The target is Inner membrane protein from Enterobacterales.

Target sequence: MSNQKILSELLVKFPFIKVKDVTDFMDTILLIIPINKIVPLSASNSITKRQISLLVKRITEKLNVRVLISYSPFSDKDNIEAALVALARSNFKKGKISDLNLSFFDSQNAVLYVFCKNLTLSEREKWESLVVGILNGFNIKVTSFVYEAKNNPEPTMMVILRAAKKCQPFDLPRLFSQLDNGDYHIESLDWLNGKLDNLRKKGFLLRSHDGTYRMTLSGLEIVPVTKSRQSSDIERVLYLARKHL

Starting minibinder sequence: SEFQRTKQFIKDLLAEYLDKYDETEAAIERGPTDDLYDMNSDHFAIIKFLTMALNVQDAQEAAARGQ

The predicted pose of the binder on its target:
């Protein structure tokens, strides 16, 4: 029986509850509950706080997952969250903050879940200042930030080759610095050196006398550009943005 | 005022991201990569979002002055 089928059965009485996965957190789900559906006494098309607690317990037991509750007052929440994710990707190394979620207490007050690697105090201060400053423009107060961290997978061959393409020519410390962004678990430099030796033997890297590496033509062919510009309305949006300045 | 500080903060950030967008477009012209396209997709989303915030602030200012 699939997890989605089990969730559908557990949520049959509460069709207004949405289930959302958390990017890069395979053992965590979000239950999105509209604030206006929470009532003090059991009734149809509604849910009590006690029922929420029982639902979380049942889902945790049946699926062995961590369940987080996020409250939603508005349809526009997704747009705000998507923009904040873009902001995070622009200000931190890729994958440092993998996902975000706003849980609202009312129309103006929220908690921000930050699904991330370990952020330093300086990184948290920078992030929180940006978020507060921007959301003040929308009259949204973030009352607290909740940072959720998780174990990272080892980098794959493709991840290593993409990093190599960015920082070639490189030695082992330079490649390690490129990969050490919190997305990946790198056991040791010896482990990484073994991976480089394997990629060299496969013909994807060349090693110079000085110990630096470059990508071969075969390596570059495996890591091509696959993306392009997406929006036909870009110039209009930029024109309107520049008029504010 | 707090209103003016919020508006100026957003304007400063918008100018920063317009510069980042232009710089990354120039980098794409010299040698496109998937990471560069991803960066500019994010820069564009941020620019759009900051522009929306300034539109909200301008509308609130206009409403207050029309009162």
């Amino acid at each position: 029986m699939s997890n989605q089928k089990i969730l559908s059965e557990l949520l049959v009485k509460f069709p207004f509850i949405k289930v959302k996965d958390v990017t890069d957190f395979m053992d965590t789900i979000l239950l999105i509950i509209p604030i206006n559906k929470i009532v003090p006494l059991s009734a149809s098309n509604s849910i009590t706080k006690r029922q929420i607690s029982l639902l979380v317990k049942r889902i945790t037991e049946k699926l062995n997952v961590r369940v987080l509750i996020s409250y939603s007052p508005f349809s526009d929440k997704d747009n705000i969250e998507a923009a904040l994710v873009a902001l995070a990707r622009s200000n931190f190394k890729k994958g440092k903050i993998s996902d975000l979620n706003l849980s609202f207490f009312d129309s103006q007050n929220a908690v921000l879940y930050v699904f991330c690697k370990n952020l330093t105090l300086s990184e948290r201060e920078k992030w929180e200042s940006l978020v507060v400053g921007i959301l003040n423009g929308f009259n949204i107060k973030v009352t607290s930030f909740v940072y959720e961290a998780k174990n990272n997978p080892e980098p794959t061959m493709m991840v290593i080759l993409r990093a190599a393409k960015k920082c070639q020519p490189f030695d082992l410390p330079r490649l390690f610095s490129q990969l050490d962004n919190g997305d990946y678990h790198i056991e040791s430099l010896d482990w990484l050196n073994g991976k480089l030796d394997n990629l060299r033997k496969k013909g994807f890297l060349l090693r110079s006398h000085d110990g630096t590496y470059r990508m071969t033509l075969s390596g570059l062919e495996i890591v091509p550009v696959t993306k392009s510009r997406q929006s036909s309305d870009i110039e209009r949006v930029l024109y309107l943005a520049r008029k504010h300045l | 005022s707090e209103f003016q500080r919020t508006k100026q903060f957003i304007k400063d950030l918008l100018a920063e991201y317009l510069d980042k967008y232009d710089e990354t477009e120039a980098a794409i012209e010299r040698g496109p990569t998937d990471d560069l396209y991803d960066m500019n997709s994010d820069h564009f989303a941020i620019i759009k979002f900051l522009t929306m915030a300034l539109n909200v602030q301008d509308a609130q200012e206009a409403a207050a002055r029309g009162q």

All structures and binding effects described here are computed predictions, not measurements.

## Step 1: T6Y

Problem: The template, meaning the best design so far, is the starting binder. Its Thr6, in helix 1, rests against the target's Asn136. Does the T6Y variant retain less predicted affinity than the template?

Solution: Yes, it is predicted to retain less, and Thr6 stays. The variant cannot be placed reliably on the target, so its contacts are unknown. A tyrosine ring may be too bulky for the space beside Asn136.

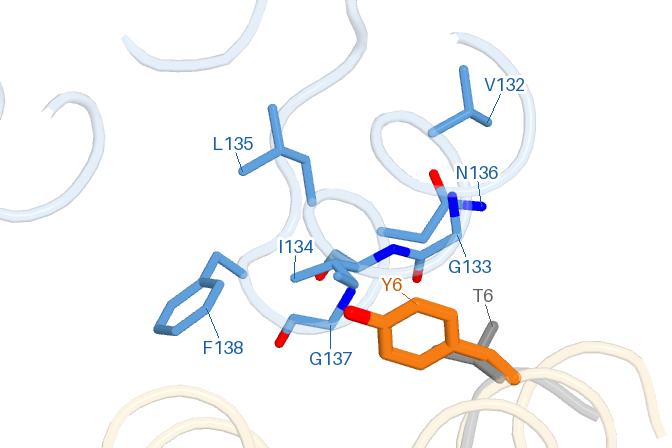
T6Y is laid onto the template's pose, with the old side chain in gray, the new one in orange and target residues Val132 through Phe138 in blue. Throughout, dashed lines are the polar contacts of just the one model drawn; a bond that most other predictions lack is treated as absent in the text.

## Step 2: D42E

Problem: Binder Asp42, in helix 2, touches the target's Ala86 and Arg89 and forms a salt bridge with the arginine. Does D42E strengthen predicted binding?

Solution: No, predicted binding gets weaker, and the template is unchanged. No dependable bound structure emerges. Glutamate keeps the negative charge but adds a methylene group, so the longer reach is a possible cause.

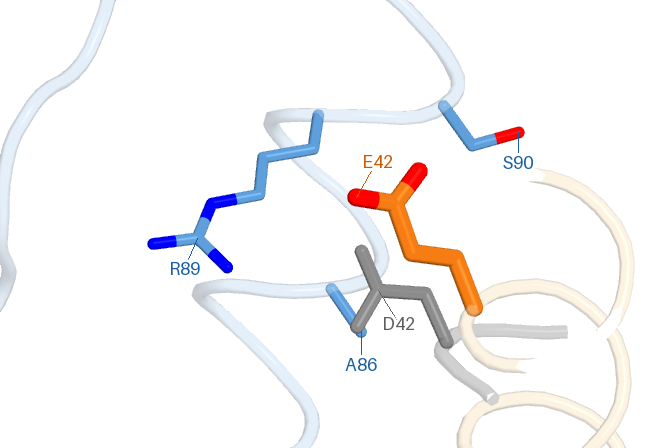
D42E is shown with target residues Ala86, Arg89 and Ser90.

## Step 3: F9A

Problem: Binder Phe9, in helix 1, lies against the target's Leu130 and Gly133. What does F9A do to the modelled interaction?

Solution: It loosens the modelled interaction, so Phe9 is kept. How the variant sits on the target is uncertain. Glycine leaves a shallow hollow on a helix surface that an aromatic ring can cover, and alanine is probably too small to do the same.

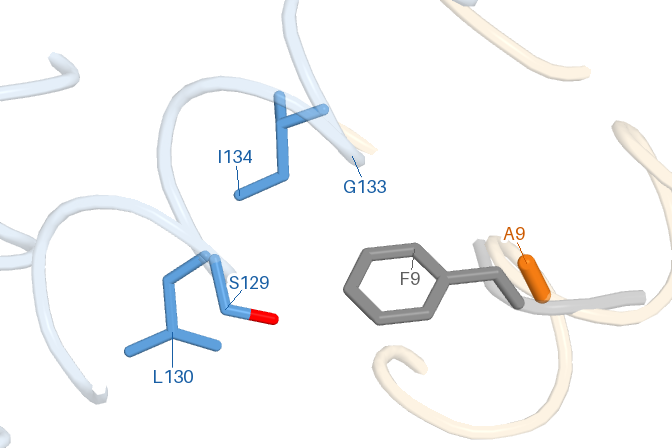
F9A is overlaid on the template's pose beside target residues Ser129, Leu130, Gly133 and Ile134.

## Step 4: I10Q

Problem: Binder Ile10, in helix 1, only grazes the target's Gly133, Ile134 and Gly137. Is the I10Q variant worth synthesizing if the goal is tighter binding?

Solution: No, it is predicted to bind worse, and Ile10 remains. The modelled complex is too uncertain to supply an explanation from contacts. A polar amide may be unwelcome beside this nonpolar patch, or isoleucine may help hold the binder's own helices together.

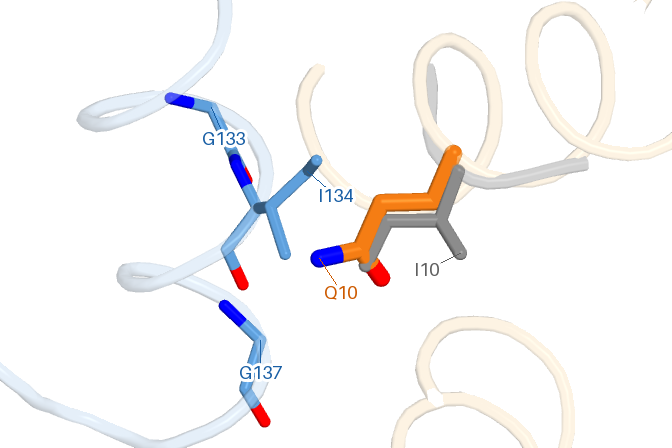
I10Q is laid onto the template's pose near target residues Gly133, Ile134 and Gly137.

## Step 5: F49L

Problem: Binder Phe49, in helix 2, sits in a hydrophobic patch formed by the target's Ile80, Ala83, Ile134 and Phe138. Does F49L leave predicted binding unchanged?

Solution: No, predicted binding goes up greatly, and this variant becomes the template. Leu49 touches the same target residues, while binder Ala53 gains a contact with target Gly137. Leucine is still hydrophobic but smaller than phenylalanine, which may let helix 2 settle more snugly against the target.

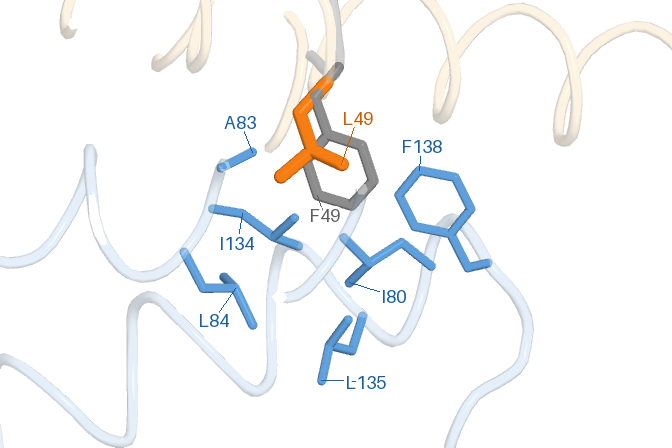
F49L is shown among target residues Ile80, Ala83, Leu84, Ile134, Leu135 and Phe138.

## Step 6: D42E with Leu49

Problem: In the template carrying F49L, binder Asp42 still touches target Ala86 and pairs with the charge of target Arg89. How does predicted binding shift, if at all, with D42E in this setting?

Solution: Predicted binding shifts downward, so Asp42 is retained. Glu42 stays in contact with Ala86 and Arg89, but the salt bridge is gone. The longer side chain probably carries its carboxylate past the best position for pairing, which suggests that charge alone is not enough.

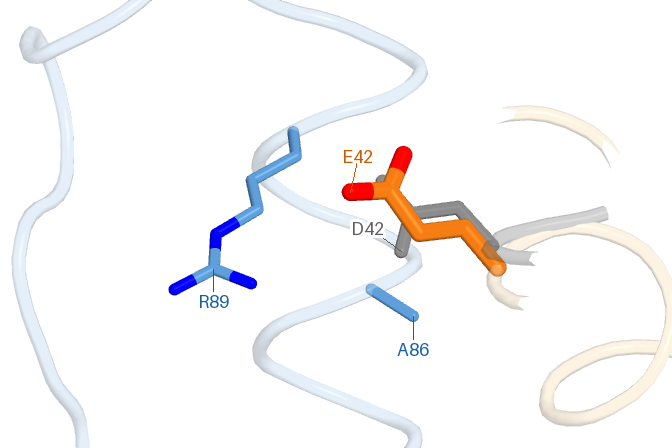
D42E is shown beside target residues Ala86 and Arg89.

## Step 7: I46L

Problem: Binder Ile46, in helix 2, presses against the target's Ala86 and Leu87. Does the I46L variant retain less predicted affinity than the template?

Solution: Yes, its predicted affinity is lower, and the mutation is dropped. Leu46 still meets Ala86 and Leu87, but binder Leu49 loses touch with target Ile134. Leucine and isoleucine are the same size and branch at different points, so the altered shape may disturb packing a helical turn away.

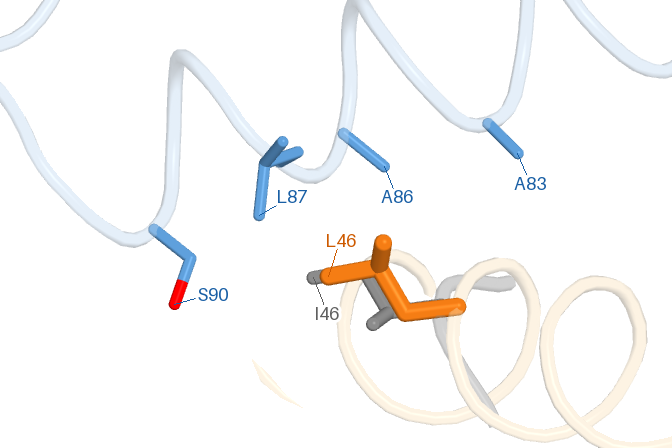
I46L is shown with target residues Ala83, Ala86, Leu87 and Ser90.

## Step 8: E25S

Problem: Binder Glu25, in helix 1, lies against the target's Arg229 and forms a salt bridge with it. Does E25S strengthen predicted binding?

Solution: Yes, it strengthens predicted binding, and the template now carries F49L+E25S. Ser25 has no consistent partner on the target, so the contacts do not explain the gain. One possibility is that the pairing with Arg229 contributes little or favors a less suitable arrangement of the complex.

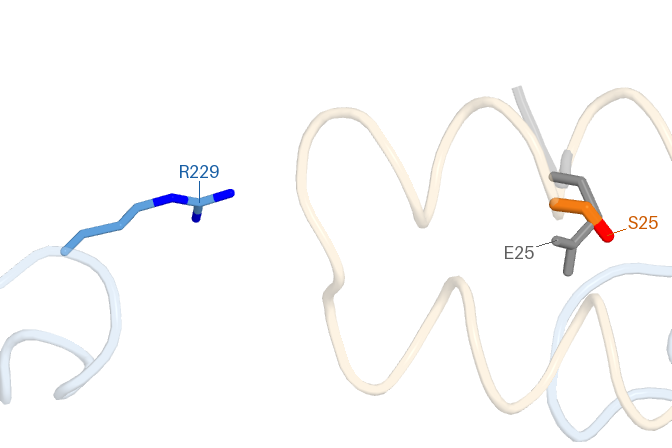
E25S is shown with target residue Arg229.

## Step 9: Q60S

Problem: Binder Gln60, late in helix 2, forms a hydrogen bond with Asn139 in a target loop. What does Q60S do to the modelled interaction?

Solution: It tightens the modelled interaction, and Q60S joins the template. Ser60 keeps the bond to Asn139, the binder shifts on the target, and binder Gln57 gains hydrogen bonds to target Asn139 and the backbone of target Asn136. The shorter serine may let this end of the helix approach more closely.

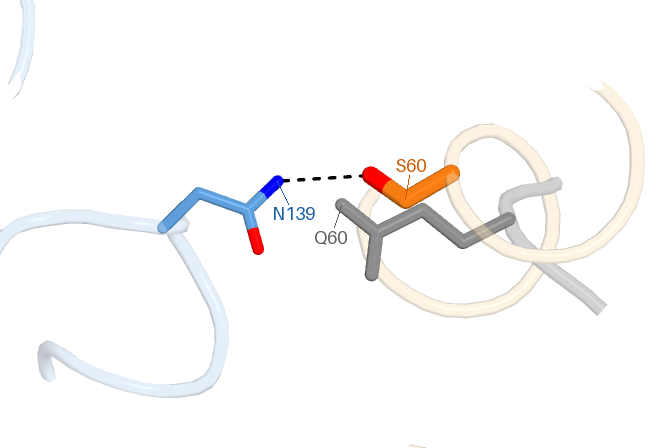
Q60S is shown beside target residue Asn139.

## Step 10: A53V

Problem: Binder Ala53, in helix 2, nestles against the target's Gly137 and Phe138. Is the A53V variant worth synthesizing in pursuit of tighter binding?

Solution: No, it is expected to bind far worse, and Ala53 stays. Val53 touches the same residues, and binder Ile10 now reaches target Ile134. However, binder Thr6 parts from target Asn136, and binder Gln57 loses its hydrogen bonds to the target backbone at Asn136 and Gly137. Valine's extra methyl groups probably act as a wedge where the helices come close.

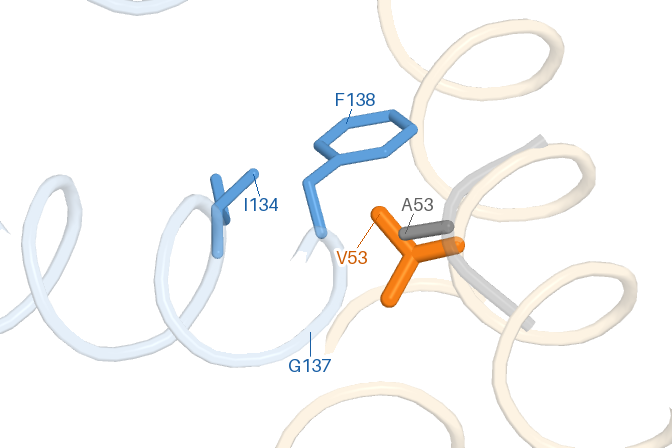
A53V is shown with target residues Ile134, Gly137 and Phe138.

## Step 11: Q57M

Problem: Binder Gln57, in helix 2, rests on target Gly137 and forms hydrogen bonds with the target's Asn139 and its backbone at Asn136 and Gly137. Does Q57M leave predicted binding unchanged?

Solution: No, predicted binding goes down, and the template keeps Gln57. Met57 still touches Gly137 but makes none of those hydrogen bonds. Binder Ser60 also loses its bond to Asn139, while binder Ile10 gains contact with target Ile134. Methionine has a similar length but no amide, so the lost polar network is the likely cost.

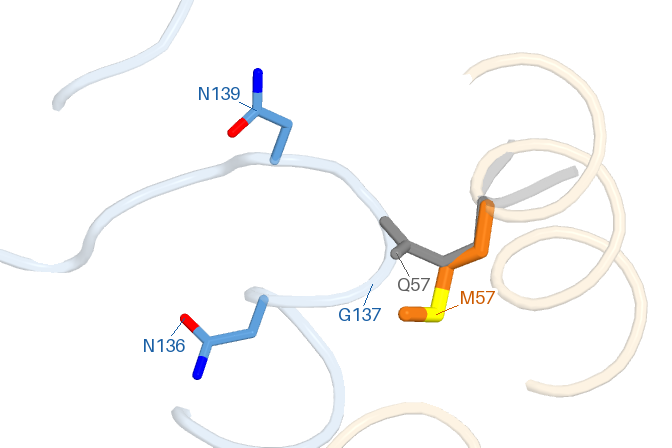
Q57M is shown beside target residues Asn136, Gly137 and Asn139.

## Step 12: A53Y

Problem: The template's Ala53 presents only a methyl group to the target's Gly137 and Phe138. How does predicted binding shift, if at all, with A53Y?

Solution: Predicted binding shifts sharply downward, and the template stands. The variant has no trustworthy placement from which to read contacts. Together with the valine result, this suggests that there is little room here for anything larger than alanine.

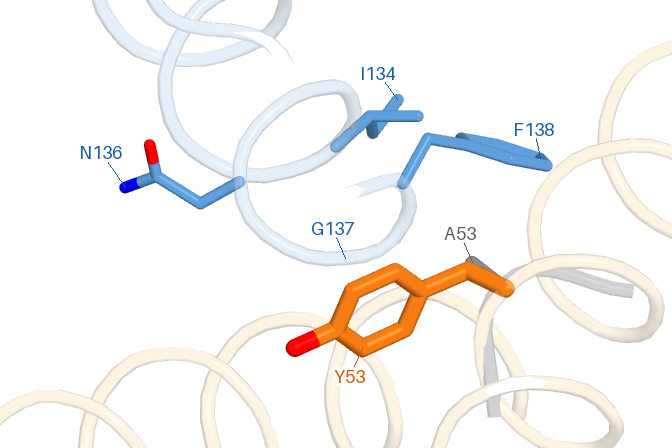
A53Y is overlaid on the template's pose with target residues Ile134, Asn136, Gly137 and Phe138.

## Step 13: A45F

Problem: Binder Ala45, in helix 2, makes only glancing contact with the target's Ala83 and Ala86. Does the A45F variant retain less predicted affinity than the template?

Solution: Yes, it is predicted to retain far less, so Ala45 remains. Despite its size, Phe45 merely brushes Ala83. The contacts do not account for so large a loss, though the ring may hinder close approach without finding a pocket to fill.

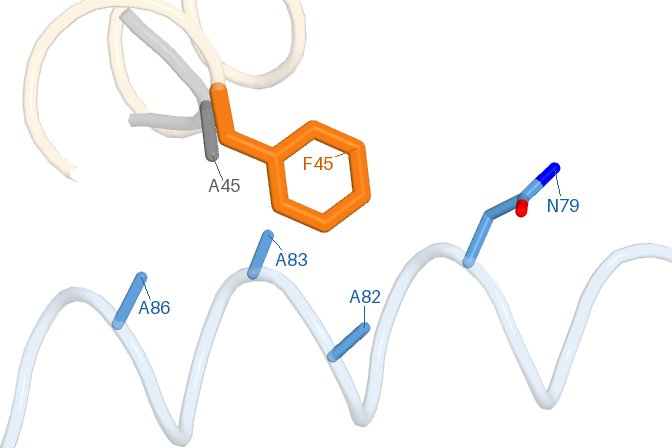
A45F is shown with target residues Asn79, Ala82, Ala83 and Ala86.

## Step 14: D42N

Problem: In the current template, binder Asp42 touches target Ala86 and forms a salt bridge with target Arg89. Does D42N strengthen predicted binding?

Solution: No, predicted binding gets much weaker, and Asp42 is kept. Asn42 still touches Ala86, but its neutral amide cannot form the salt bridge. Because asparagine is close to aspartate in size, the missing charge is the likely cause. Taken with D42E, this suggests that both charge and length matter.

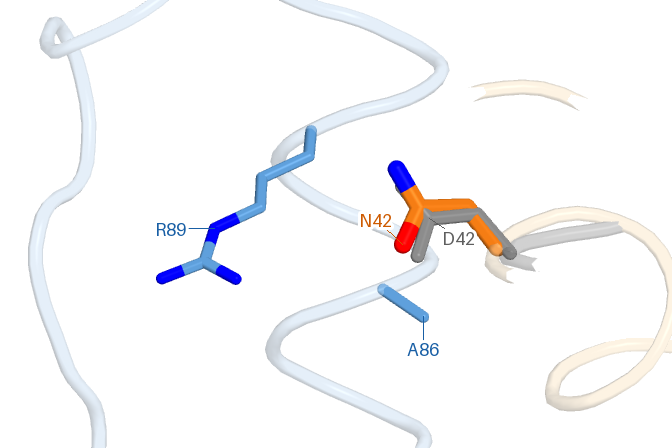
D42N is shown beside target residues Ala86 and Arg89.

## Step 15: L49Y

Problem: Binder Leu49, in helix 2, fits among the target's Ile80, Ala83, Ile134 and Phe138. What does L49Y do to the modelled interaction?

Solution: It greatly loosens the modelled interaction, and Leu49 stays. Tyr49 touches target Asn79 and Ala83, giving up Ile80, Ile134 and Phe138. Its bulky ring and polar hydroxyl probably push it out of the hydrophobic patch, consistent with phenylalanine also faring much worse than leucine.

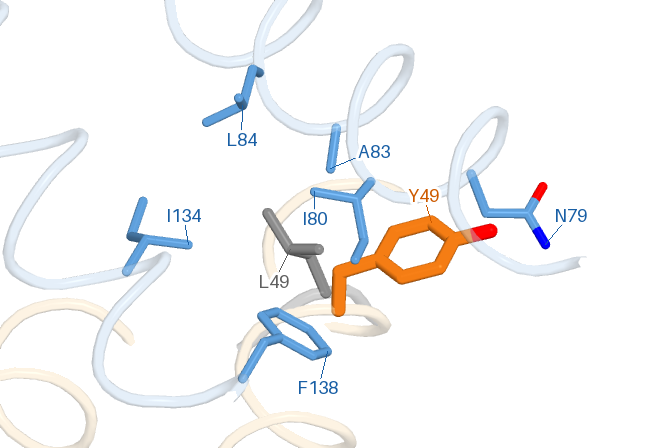
L49Y is shown among target residues Asn79, Ile80, Ala83, Leu84, Ile134 and Phe138.

## What the target wants

The best design overall carries E25S+F49L+Q60S. It is predicted to bind far better than the starting binder, and its interface is modelled with confidence.

Final sequence: SEFQRTKQFIKDLLAEYLDKYDETSAAIERGPTDDLYDMNSDHFAIIKLLTMALNVQDASEAAARGQ

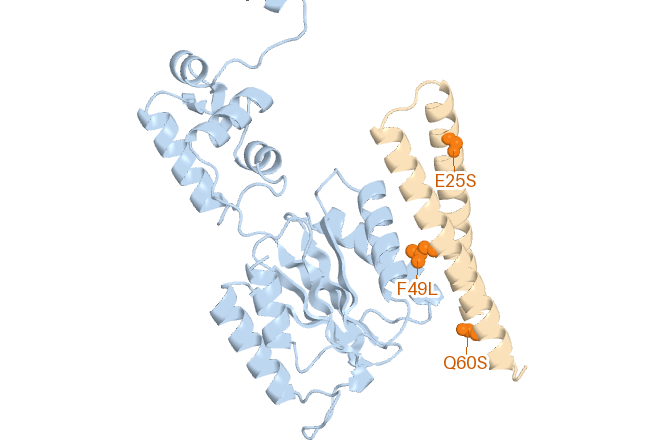
The whole final complex is shown with the target in pale blue, the binder in pale orange and the side chains of E25S+F49L+Q60S as orange spheres.

The predictions favor a closely fitted hydrophobic center over the target helices bearing Ile80 to Asn91 and Ser129 to Phe138. On the binder, that means leucine at 49, isoleucine at 46 and 10, a large nonpolar side chain such as phenylalanine at 9, and small alanines at 45 and 53. Binder Leu13, Leu50, Met52 and Val56 add nonpolar contacts, and Tyr17 forms hydrogen bonds with target Ser90 and Asn91, although no mutation tests these positions.

Around that center, the predictions favor precisely placed polar groups on the binder: Asp42 opposite target Arg89, Thr6 beside target Asn136, Gln57 bonding to the target backbone, and a short Ser60 at target Asn139. Serine is also preferred to glutamate at binder position 25, and the starting contacts with the target region from Val225 to Leu245 are absent from the final interface.

The predictions disfavor aromatic rings at binder positions 6, 45 and 49, added bulk at 53, a trimmed side chain at 9, a polar one at 10, and altered branching at 46. They also argue against lengthening or neutralizing Asp42 and against removing the amide of Gln57.